# Mutating a nanobody against a Lapidilactobacillus DUF2829 protein

The target, a DUF2829 domain-containing protein from Lapidilactobacillus: MLINDQQVISIQIIKIINAKKIKCLTENGHIINLHITSAEKKDPLFWWSLIKIYTAQLWIPIAKQTKTLLATDWLASPEPV

The starting nanobody: QVQLQESGGGLVQAGGSLRLSCAASGIIIRDNVLAWYRQTPGKQRERIAIINRQGRAFYVDSVKGRFTISRDDAKNTMYLQMNSLIPEDTAVYYCNLIPPFDSSDNDFWGRGTQVTVSS

The two are predicted to dock like this:
Amino acid sequence: MLINDQQVISIQIIKIINAKKIKCLTENGHIINLHITSAEKKDPLFWWSLIKIYTAQLWIPIAKQTKTLLATDWLASPEPV
Amino acid sequence: QVQLQESGGGLVQAGGSLRLSCAASGIIIRDNVLAWYRQTPGKQRERIAIINRQGRAFYVDSVKGRFTISRDDAKNTMYLQMNSLIPEDTAVYYCNLIPPFDSSDNDFWGRGTQVTVSS
């Protein structure tokens, strides 16, 4: 039974182009563009979180089908748990 | 000015090996993701290997187990070790540097080096 059909893939942010395009390397070696919403683009916390994720060279899960960040990637805490 | 200079290409018999080098100037590669592409006549340029800043490498299936991408951040140079070469590996090989922040979607590219594998 599929309880949640949202699958995740692990990515690492590799390039940020003026907060309009974010290129990511997937765990399988593909380059994809992260989909960012209008609300995320305008949110300074989103930007701060992206820069922290990039600078720390983190591998983070994203929604596979939509290529969007999960809430746990940036809405929780900027510090690792 | 950022410049990428490939070397190590040439003619090699099938089953042979080559090591390509890509020396960077005007930029420190440590902060950058790096890749190798190749292009055969009449086809689109293809990324065959990519290496992240931590040194984790990824390959397309056609080169897995035969090619090894590596980086030497101290020498500001990236490498492609190519073993067990086959005629289908004949192509121009390009190094590619992906800068982390850019006002445009520009990567840096070398001018390419020819690899020719004779049967």
């Amino acid at each position: 039974m599929l309880i949640n059909d949202q699958q995740v893939i692990s990515i690492q942010i590799i390039k940020i182009i003026n907060a309009k395009k974010i290129k990511c390397l997937t765990e399988n070696g593909h380059i994809i563009n992260l989909h960012i919403t209008s609300a995320e683009k305008k949110d300074p916390l989103f930007w701060w979180s992206l820069i922290k994720i990039y600078t720390a060279q983190l591998w983070i899960p994203i929604a596979k089908q939509t290529k969007t960040l999960l809430a746990t990637d940036w809405l929780a805490s900027p510090e690792p748990v | 000015q950022v410049q990428l200079q490939e070397s190590g290409g040439g003619l090699v018999q099938a089953g042979g090996s080559l090591r390509l080098s890509c020396a960077a100037s005007g930029i420190i590669i440590r902060d950058n993701v790096l890749a190798w592409y190749r292009q055969t006549p009449g086809k689109q340029r293809e990324r065959i290997a990519i290496i992240n800043r931590q040194g984790r490498a990824f390959y397309v299936d056609s080169v897995k187990g035969r090619f090894t991408i590596s980086r030497d951040d101290a020498k500001n140079t990236m490498y492609l070790q190519m073993n067990s070469l086959i005629p289908e590996d004949t192509a121009v090989y390009y190094c590619n540097l992906i800068p982390p922040f850019d006002s445009s979607d520009n990567d840096f590219w070398g001018r390419g080096t020819q690899v020719t594998v004779s049967s």

Numbering is sequential along each chain and follows no antibody scheme. All structures and binding changes are computed, not measured, and reflect how a prediction model rates each interface.

The site is mostly strand, with hydrophobic target residues I14, L25 and I31 alongside lysines K15, K21 and K23. A helix supplies Y54, and a loop Q57 and W59. The nanobody's CDR2 covers target Q12, L25 and W59, while CDR3 runs along K15 to N18 and offers aspartates to the lysines. Below, mutated residues are always the binder's, and their contact partners the target's.

## Trial 1: S103→D/D107→L

In CDR3, S103 makes a backbone hydrogen bond to N18, and D107 a salt bridge with K15. The predicted call for this pair: binding is flat, so the start remains the working design.

Both replacements only graze the target, and binder D105 also loses its bridge to K15. Those links appear dispensable here.

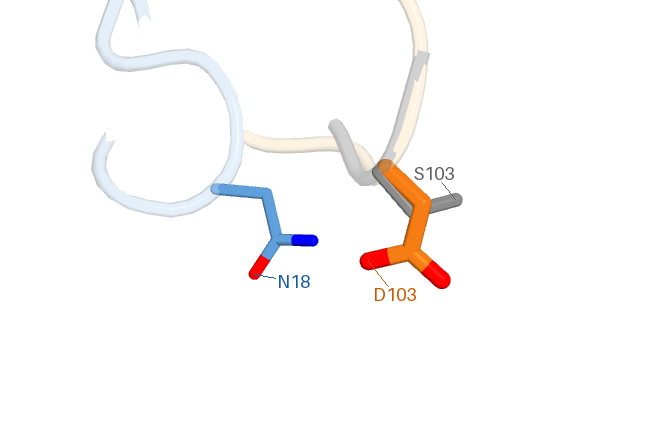
S103→D near target N18, with the old side chain gray, the new one orange and target residues blue. Here and below, any dashes link polar atoms that lie close in one sampled model; only those that persist from model to model count as bonds in the text.

## Trial 2: R53→L/S103→A

R53 in CDR2 hydrogen-bonds to Y54 and lies against Y54 and Q57, while S103 bonds to N18. Under these mutations, the modelled interface becomes neither stronger nor weaker, and neither is kept.

Leucine retains only the Q57 contact, and alanine skims I17 and N18. The arginine's bonds to Y54 probably contribute little.

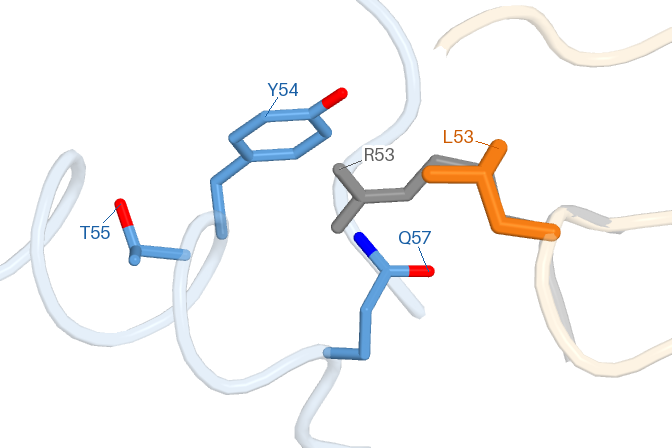
R53→L beside target Y54, T55 and Q57.

## Trial 3: D31→T/I50→F/I98→V/F101→I

D31 in CDR1 grazes Y54, and I50 in CDR2 rests on L25 and I31. In CDR3, I98 meets K15, and F101 meets I16 and Y54. Introducing these mutations sharply decreases predicted affinity, and they are dropped.

The variant cannot be placed reliably. Crowding at position 50 or loss of the ring at 101 could be responsible.

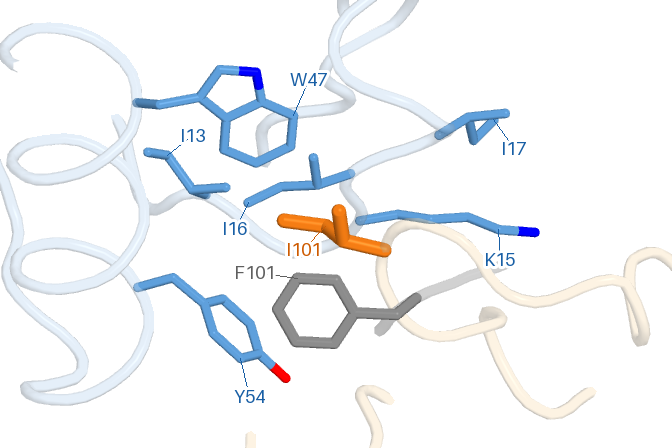
F101→I laid onto the earlier pose, near target I16, W47 and Y54.

## Trial 4: R53→I/P100→I/D102→E/S103→Y

R53 holds Y54 and Q57. In CDR3, P100 pairs backbones with I16 and touches Y54, D102 bridges to K15, and S103 bonds to N18. Set against the working design, this variant's computed affinity comes out even, so it is not kept.

I53 touches Q57 and I100 reaches I14, while E102 and Y103 hardly engage. New backbone hydrogen bonds from binder P99 and F101 may offset the losses.

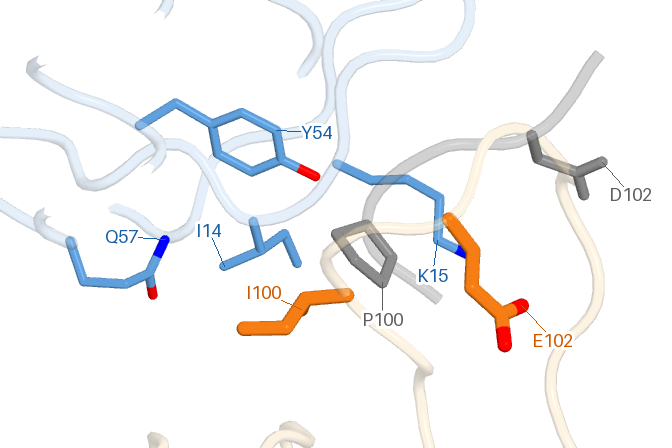
P100→I/D102→E with target I14, K15, Y54 and Q57.

## Trial 5: R56→Q/D102→S

R56 in CDR2 leans on W59, and D102 pairs with the charge of K15. Here the prediction is that binding is up, and this becomes the working design.

Q56 hydrogen-bonds to W59, and S102 pairs backbones with I16 and N18. Binder positions 102 and 105 both lose their bridges to K15, suggesting that well-placed hydrogen bonds can outweigh charge pairs. Either mutation could carry the gain.

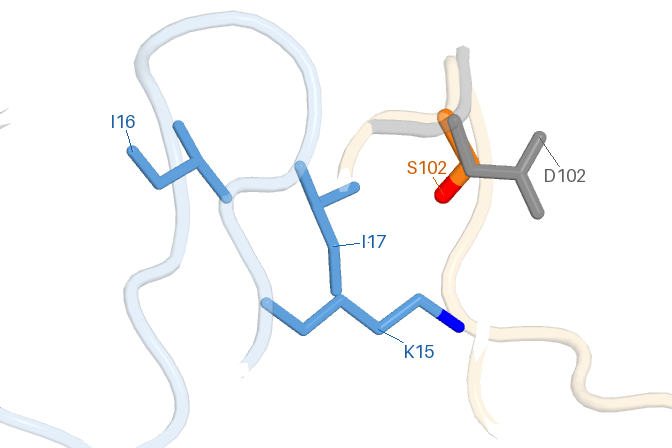
D102→S alongside target K15, I16 and I17.

## Trial 6: P99→E/S103→T

In CDR3, P99 sits against K15, and S103 now just brushes I17 and N18. With both replaced, the interface is expected to be about as strong as before, and the working design stands.

E99 scarcely reaches K15, and T103 grazes I17. Binder S102 loses its backbone pairing while D107 gains a bridge to K23, perhaps an even trade.

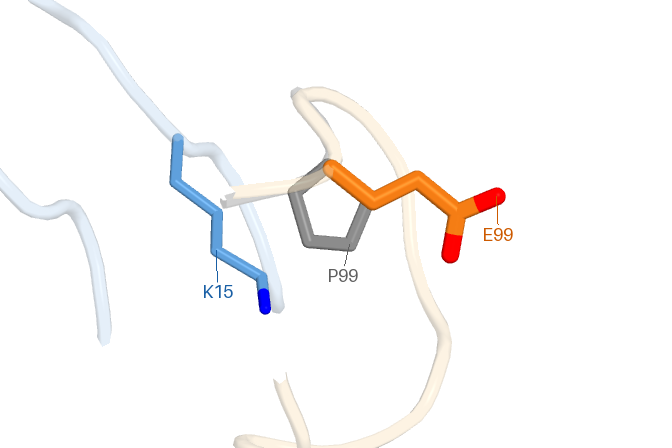
P99→E next to target K15.

## Trial 7: V33→S/F101→Y

V33 in CDR1 covers I14, while F101 lies against I16 and Y54. Introducing the pair greatly lowers modelled affinity, and it is discarded.

Serine largely lets go of I14, and tyrosine keeps I16 but loses Y54. Each puts a hydroxyl into a hydrophobic contact, a plausible cost that cannot be assigned to either alone.

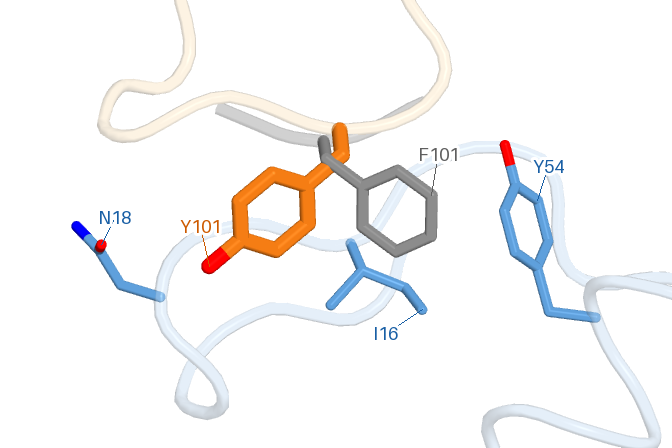
F101→Y among target I16, N18 and Y54.

## Trial 8: I29→V/I98→M/P99→E/P100→V

I29 in CDR1 has no lasting target contact. I98 touches I14 and K15, P99 touches K15, and P100 engages Y54 and the I16 backbone. Against the working design, this variant's predicted affinity comes out ahead, and all four mutations are carried forward.

M98 spans I14 and I31, V100 settles on I14, and binder F101 gains T55 and Q57. V29 stays off the target, and E99 only skims it. Removing the prolines may let CDR3 refit while flexible methionine reaches across the hydrophobic patch, although P99→E brought no gain in trial 6.

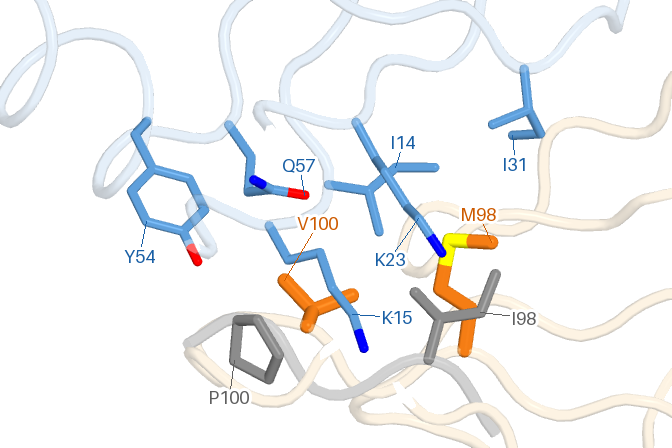
I98→M/P100→V with target I14, K15, I31 and Y54.

## Trial 9: L34→A/I50→S

L34 in CDR1 makes no persistent target contact, and I50 rests on L25. The computed call: binding is up, making this the working design.

S50 hydrogen-bonds to the G29 backbone, while A34 remains outside the interface. In CDR3, D105 gains a backbone bond to K23, and N106 and D107 engage K15. The smaller side chains may let the whole nanobody seat more closely.

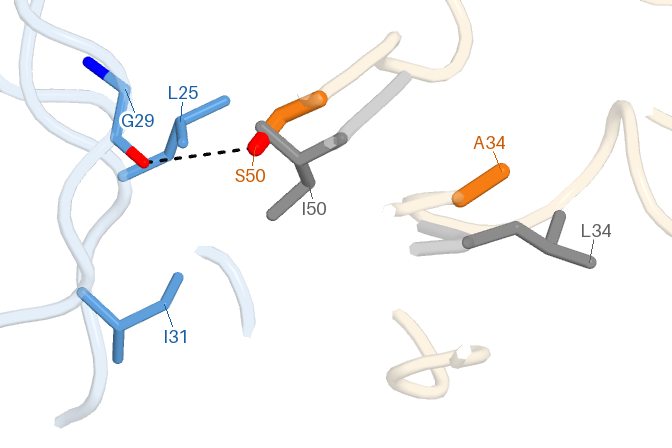
I50→S/L34→A with target L25, G29 and I31.

## Trial 10: Q54→H/F101→Y/S104→K/D105→E

Q54 in CDR2 hydrogen-bonds to Q12. F101 now pairs backbones with I14 and nestles against Y54, T55 and Q57. S104 has a backbone bond to K15, and D105 bridges K21 and K23. Under these mutations, the predicted interface becomes far weaker, and none is kept.

No dependable binding mode emerges. Tyrosine at 101 again accompanies a large drop, but a lysine near the target's lysines, or a longer acid at 105, could also hurt.

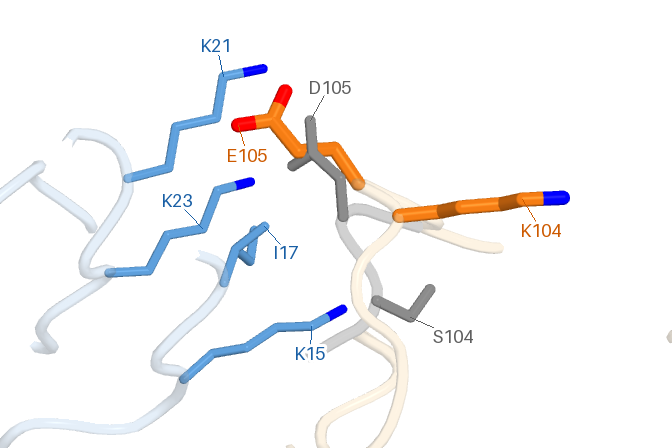
D105→E/S104→K near target K15, I17, K21 and K23.

## Trial 11: R53→I/S103→L

By now R53 only grazes Q57, and S103 brushes I16 and I17. Introducing these hydrophobic residues steeply reduces computed affinity, so the working design stays.

I53 lies against Q57, and L103 remains marginal. The contacts do not explain the drop, and both positions tolerated substitution in earlier backgrounds.

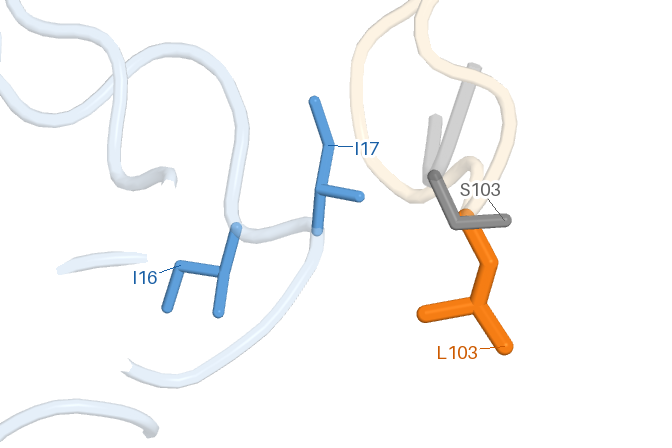
S103→L beside target I16 and I17.

## Trial 12: N52→Y/S104→L/D105→I/N106→V

N52 in CDR2 hydrogen-bonds to Q12. S104 and N106 make backbone bonds to K15, and D105 holds I17, K21 and K23. This variant's expected affinity comes out far behind the working design's, and it is set aside.

Its placement is uncertain. Hydrophobic side chains probably suit the lysine patch poorly, and tyrosine may be too bulky beside Q12.

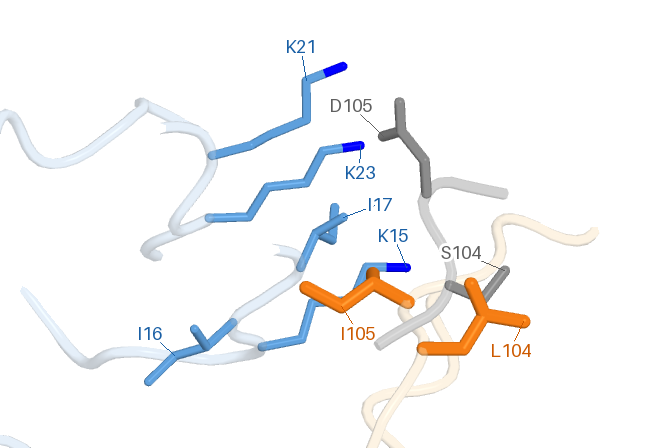
D105→I/S104→L laid onto the earlier pose, near target K15, I17, K21 and K23.

## Trial 13: S102→V/D105→T

S102 now lightly touches K15, I16 and Y54, while D105 sits against K21 and K23. The modelled call: binding is far down, and the pair is dropped.

Again there is no trustworthy pose. Threonine cannot form salt bridges, which is a likely cause, though branched valine might also distort the loop.

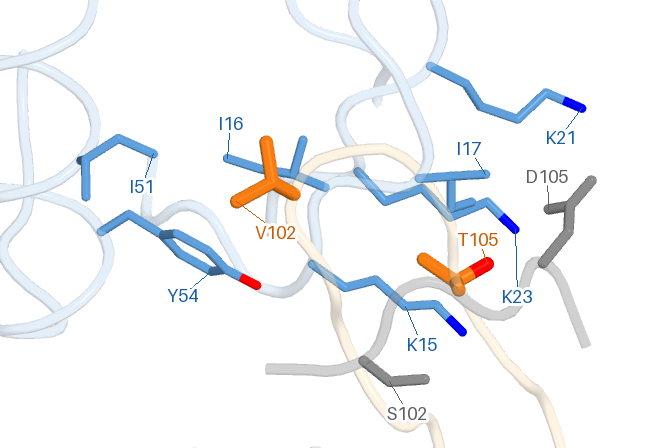
S102→V/D105→T laid onto the earlier pose, near target K15, I16, K21 and K23.

## Trial 14: N52→Y/F101→P

N52 bonds to Q12, and F101 engages both the I14 backbone and the surface around Y54. With these mutations, the interface is predicted to become much weaker, and neither is retained.

The binder finds no convincing orientation. Proline lacks both an aromatic ring and a backbone NH, so it could undo both roles of F101, though N52→Y may share the blame.

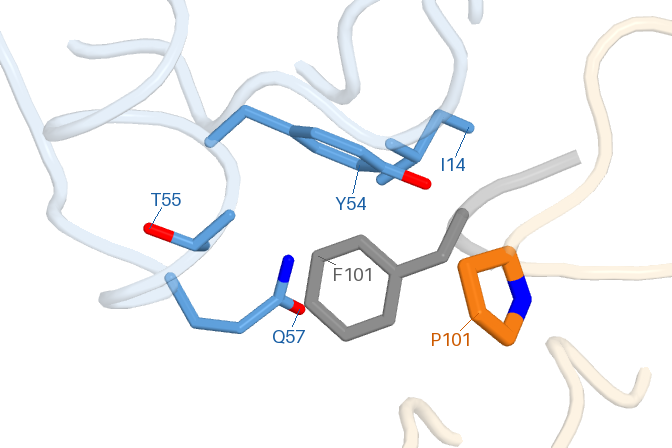
F101→P with target I14, Y54, T55 and Q57.

## Trial 15: S50→I/R53→L/Q54→S/N106→D

S50 bonds to the G29 backbone, R53 grazes Q57, Q54 bonds to Q12, and N106 has a backbone bond to K15. Introducing this set cuts predicted affinity heavily, leaving the working design in place.

I50 returns to L25 and I31, L53 meets Q57, and D106 keeps the backbone bond. However, S54 loses Q12, and binder F101 no longer pairs with I14. The added packing seems a poor substitute for the lost hydrogen bonds.

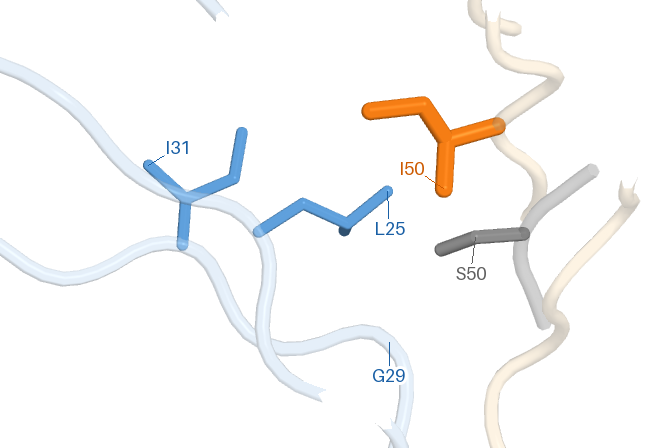
S50→I beside target L25, G29 and I31.

## Trial 16: V100→Y/F101→S/S103→L/S104→D

V100 now skims I14 and Q57, and S103 skims I16 and I17. F101 holds I14, Y54, T55 and Q57, and S104 bonds to K15. In modelled affinity, the variant falls far behind the working design and is discarded.

Y100 covers I14, Y54 and Q57, S101 and L103 hardly engage, and D104 keeps the backbone bond. Binder N106 and D107 lose their links to K15. In this combination, a ring at 100 apparently cannot stand in for one at 101.

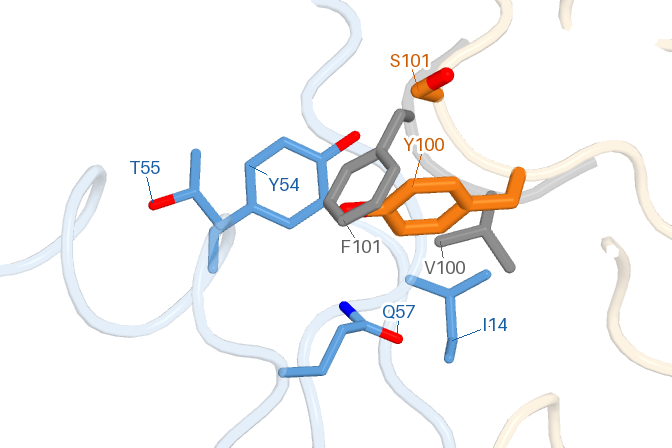
F101→S/V100→Y with target I14, Y54, T55 and Q57.

## Trial 17: F58→L/S104→E

F58 in CDR2 lies across L25, E27, W59 and P80, and S104 bonds to K15. The predicted call: binding is flat, and the mutations are not adopted.

L58 covers much the same patch, trading P80 for G29, so an aliphatic side chain may suffice. E104 keeps the K15 bond, as one might expect of a backbone contact.

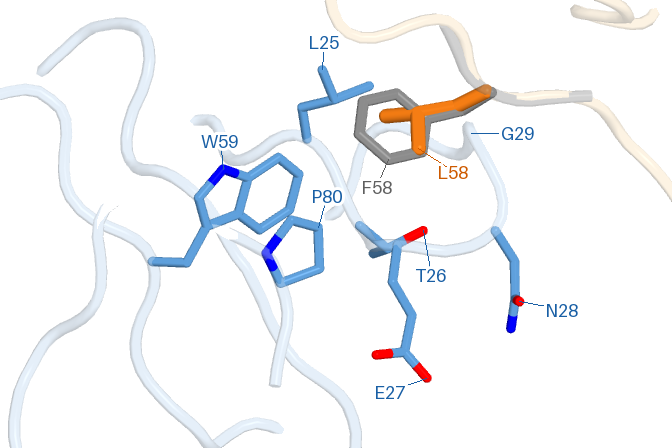
F58→L among target L25, E27, G29, W59 and P80.

## The resulting design

The best design comes from trial 9 and carries I29→V/L34→A/I50→S/R56→Q/I98→M/P99→E/P100→V/D102→S. Its interface is confidently modelled, and it is predicted to bind far better than the start.

Its sequence: QVQLQESGGGLVQAGGSLRLSCAASGIIVRDNVAAWYRQTPGKQRERIASINRQGQAFYVDSVKGRFTISRDDAKNTMYLQMNSLIPEDTAVYYCNLMEVFSSSDNDFWGRGTQVTVSS

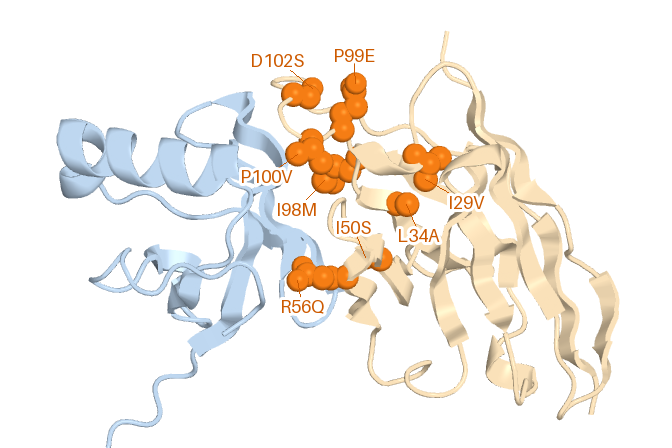
The whole final complex, with the target pale blue, the binder pale orange and side chains that differ from the start as orange spheres.

## What this target wants

Every trial combines mutations, so preferences at single positions are inferences. The predictions favor hydrophobic cover for target I14 and I31, supplied by binder V33 and M98, and phenylalanine at 101 against target Y54, T55 and Q57. They also favor aspartate at 105 facing target K21 and K23, with binder 104 and 106 making backbone bonds to K15.

In CDR2 they favor neutral polar side chains: S50 for the target's G29 backbone, N52 and Q54 for Q12, and Q56 for W59 and the P78 backbone. Binder position 58 accepts phenylalanine or leucine. Small residues at 34 and 102, and removal of the prolines at 99 and 100 together, accompany predicted gains.

The predictions argue most consistently against replacing binder F101 or D105, since every variant that does so falls far behind, even with tyrosine or glutamate respectively. Serine at 33, tyrosine at 52, leucine at 103 and added bulk at 50 also appear only in variants with large predicted losses.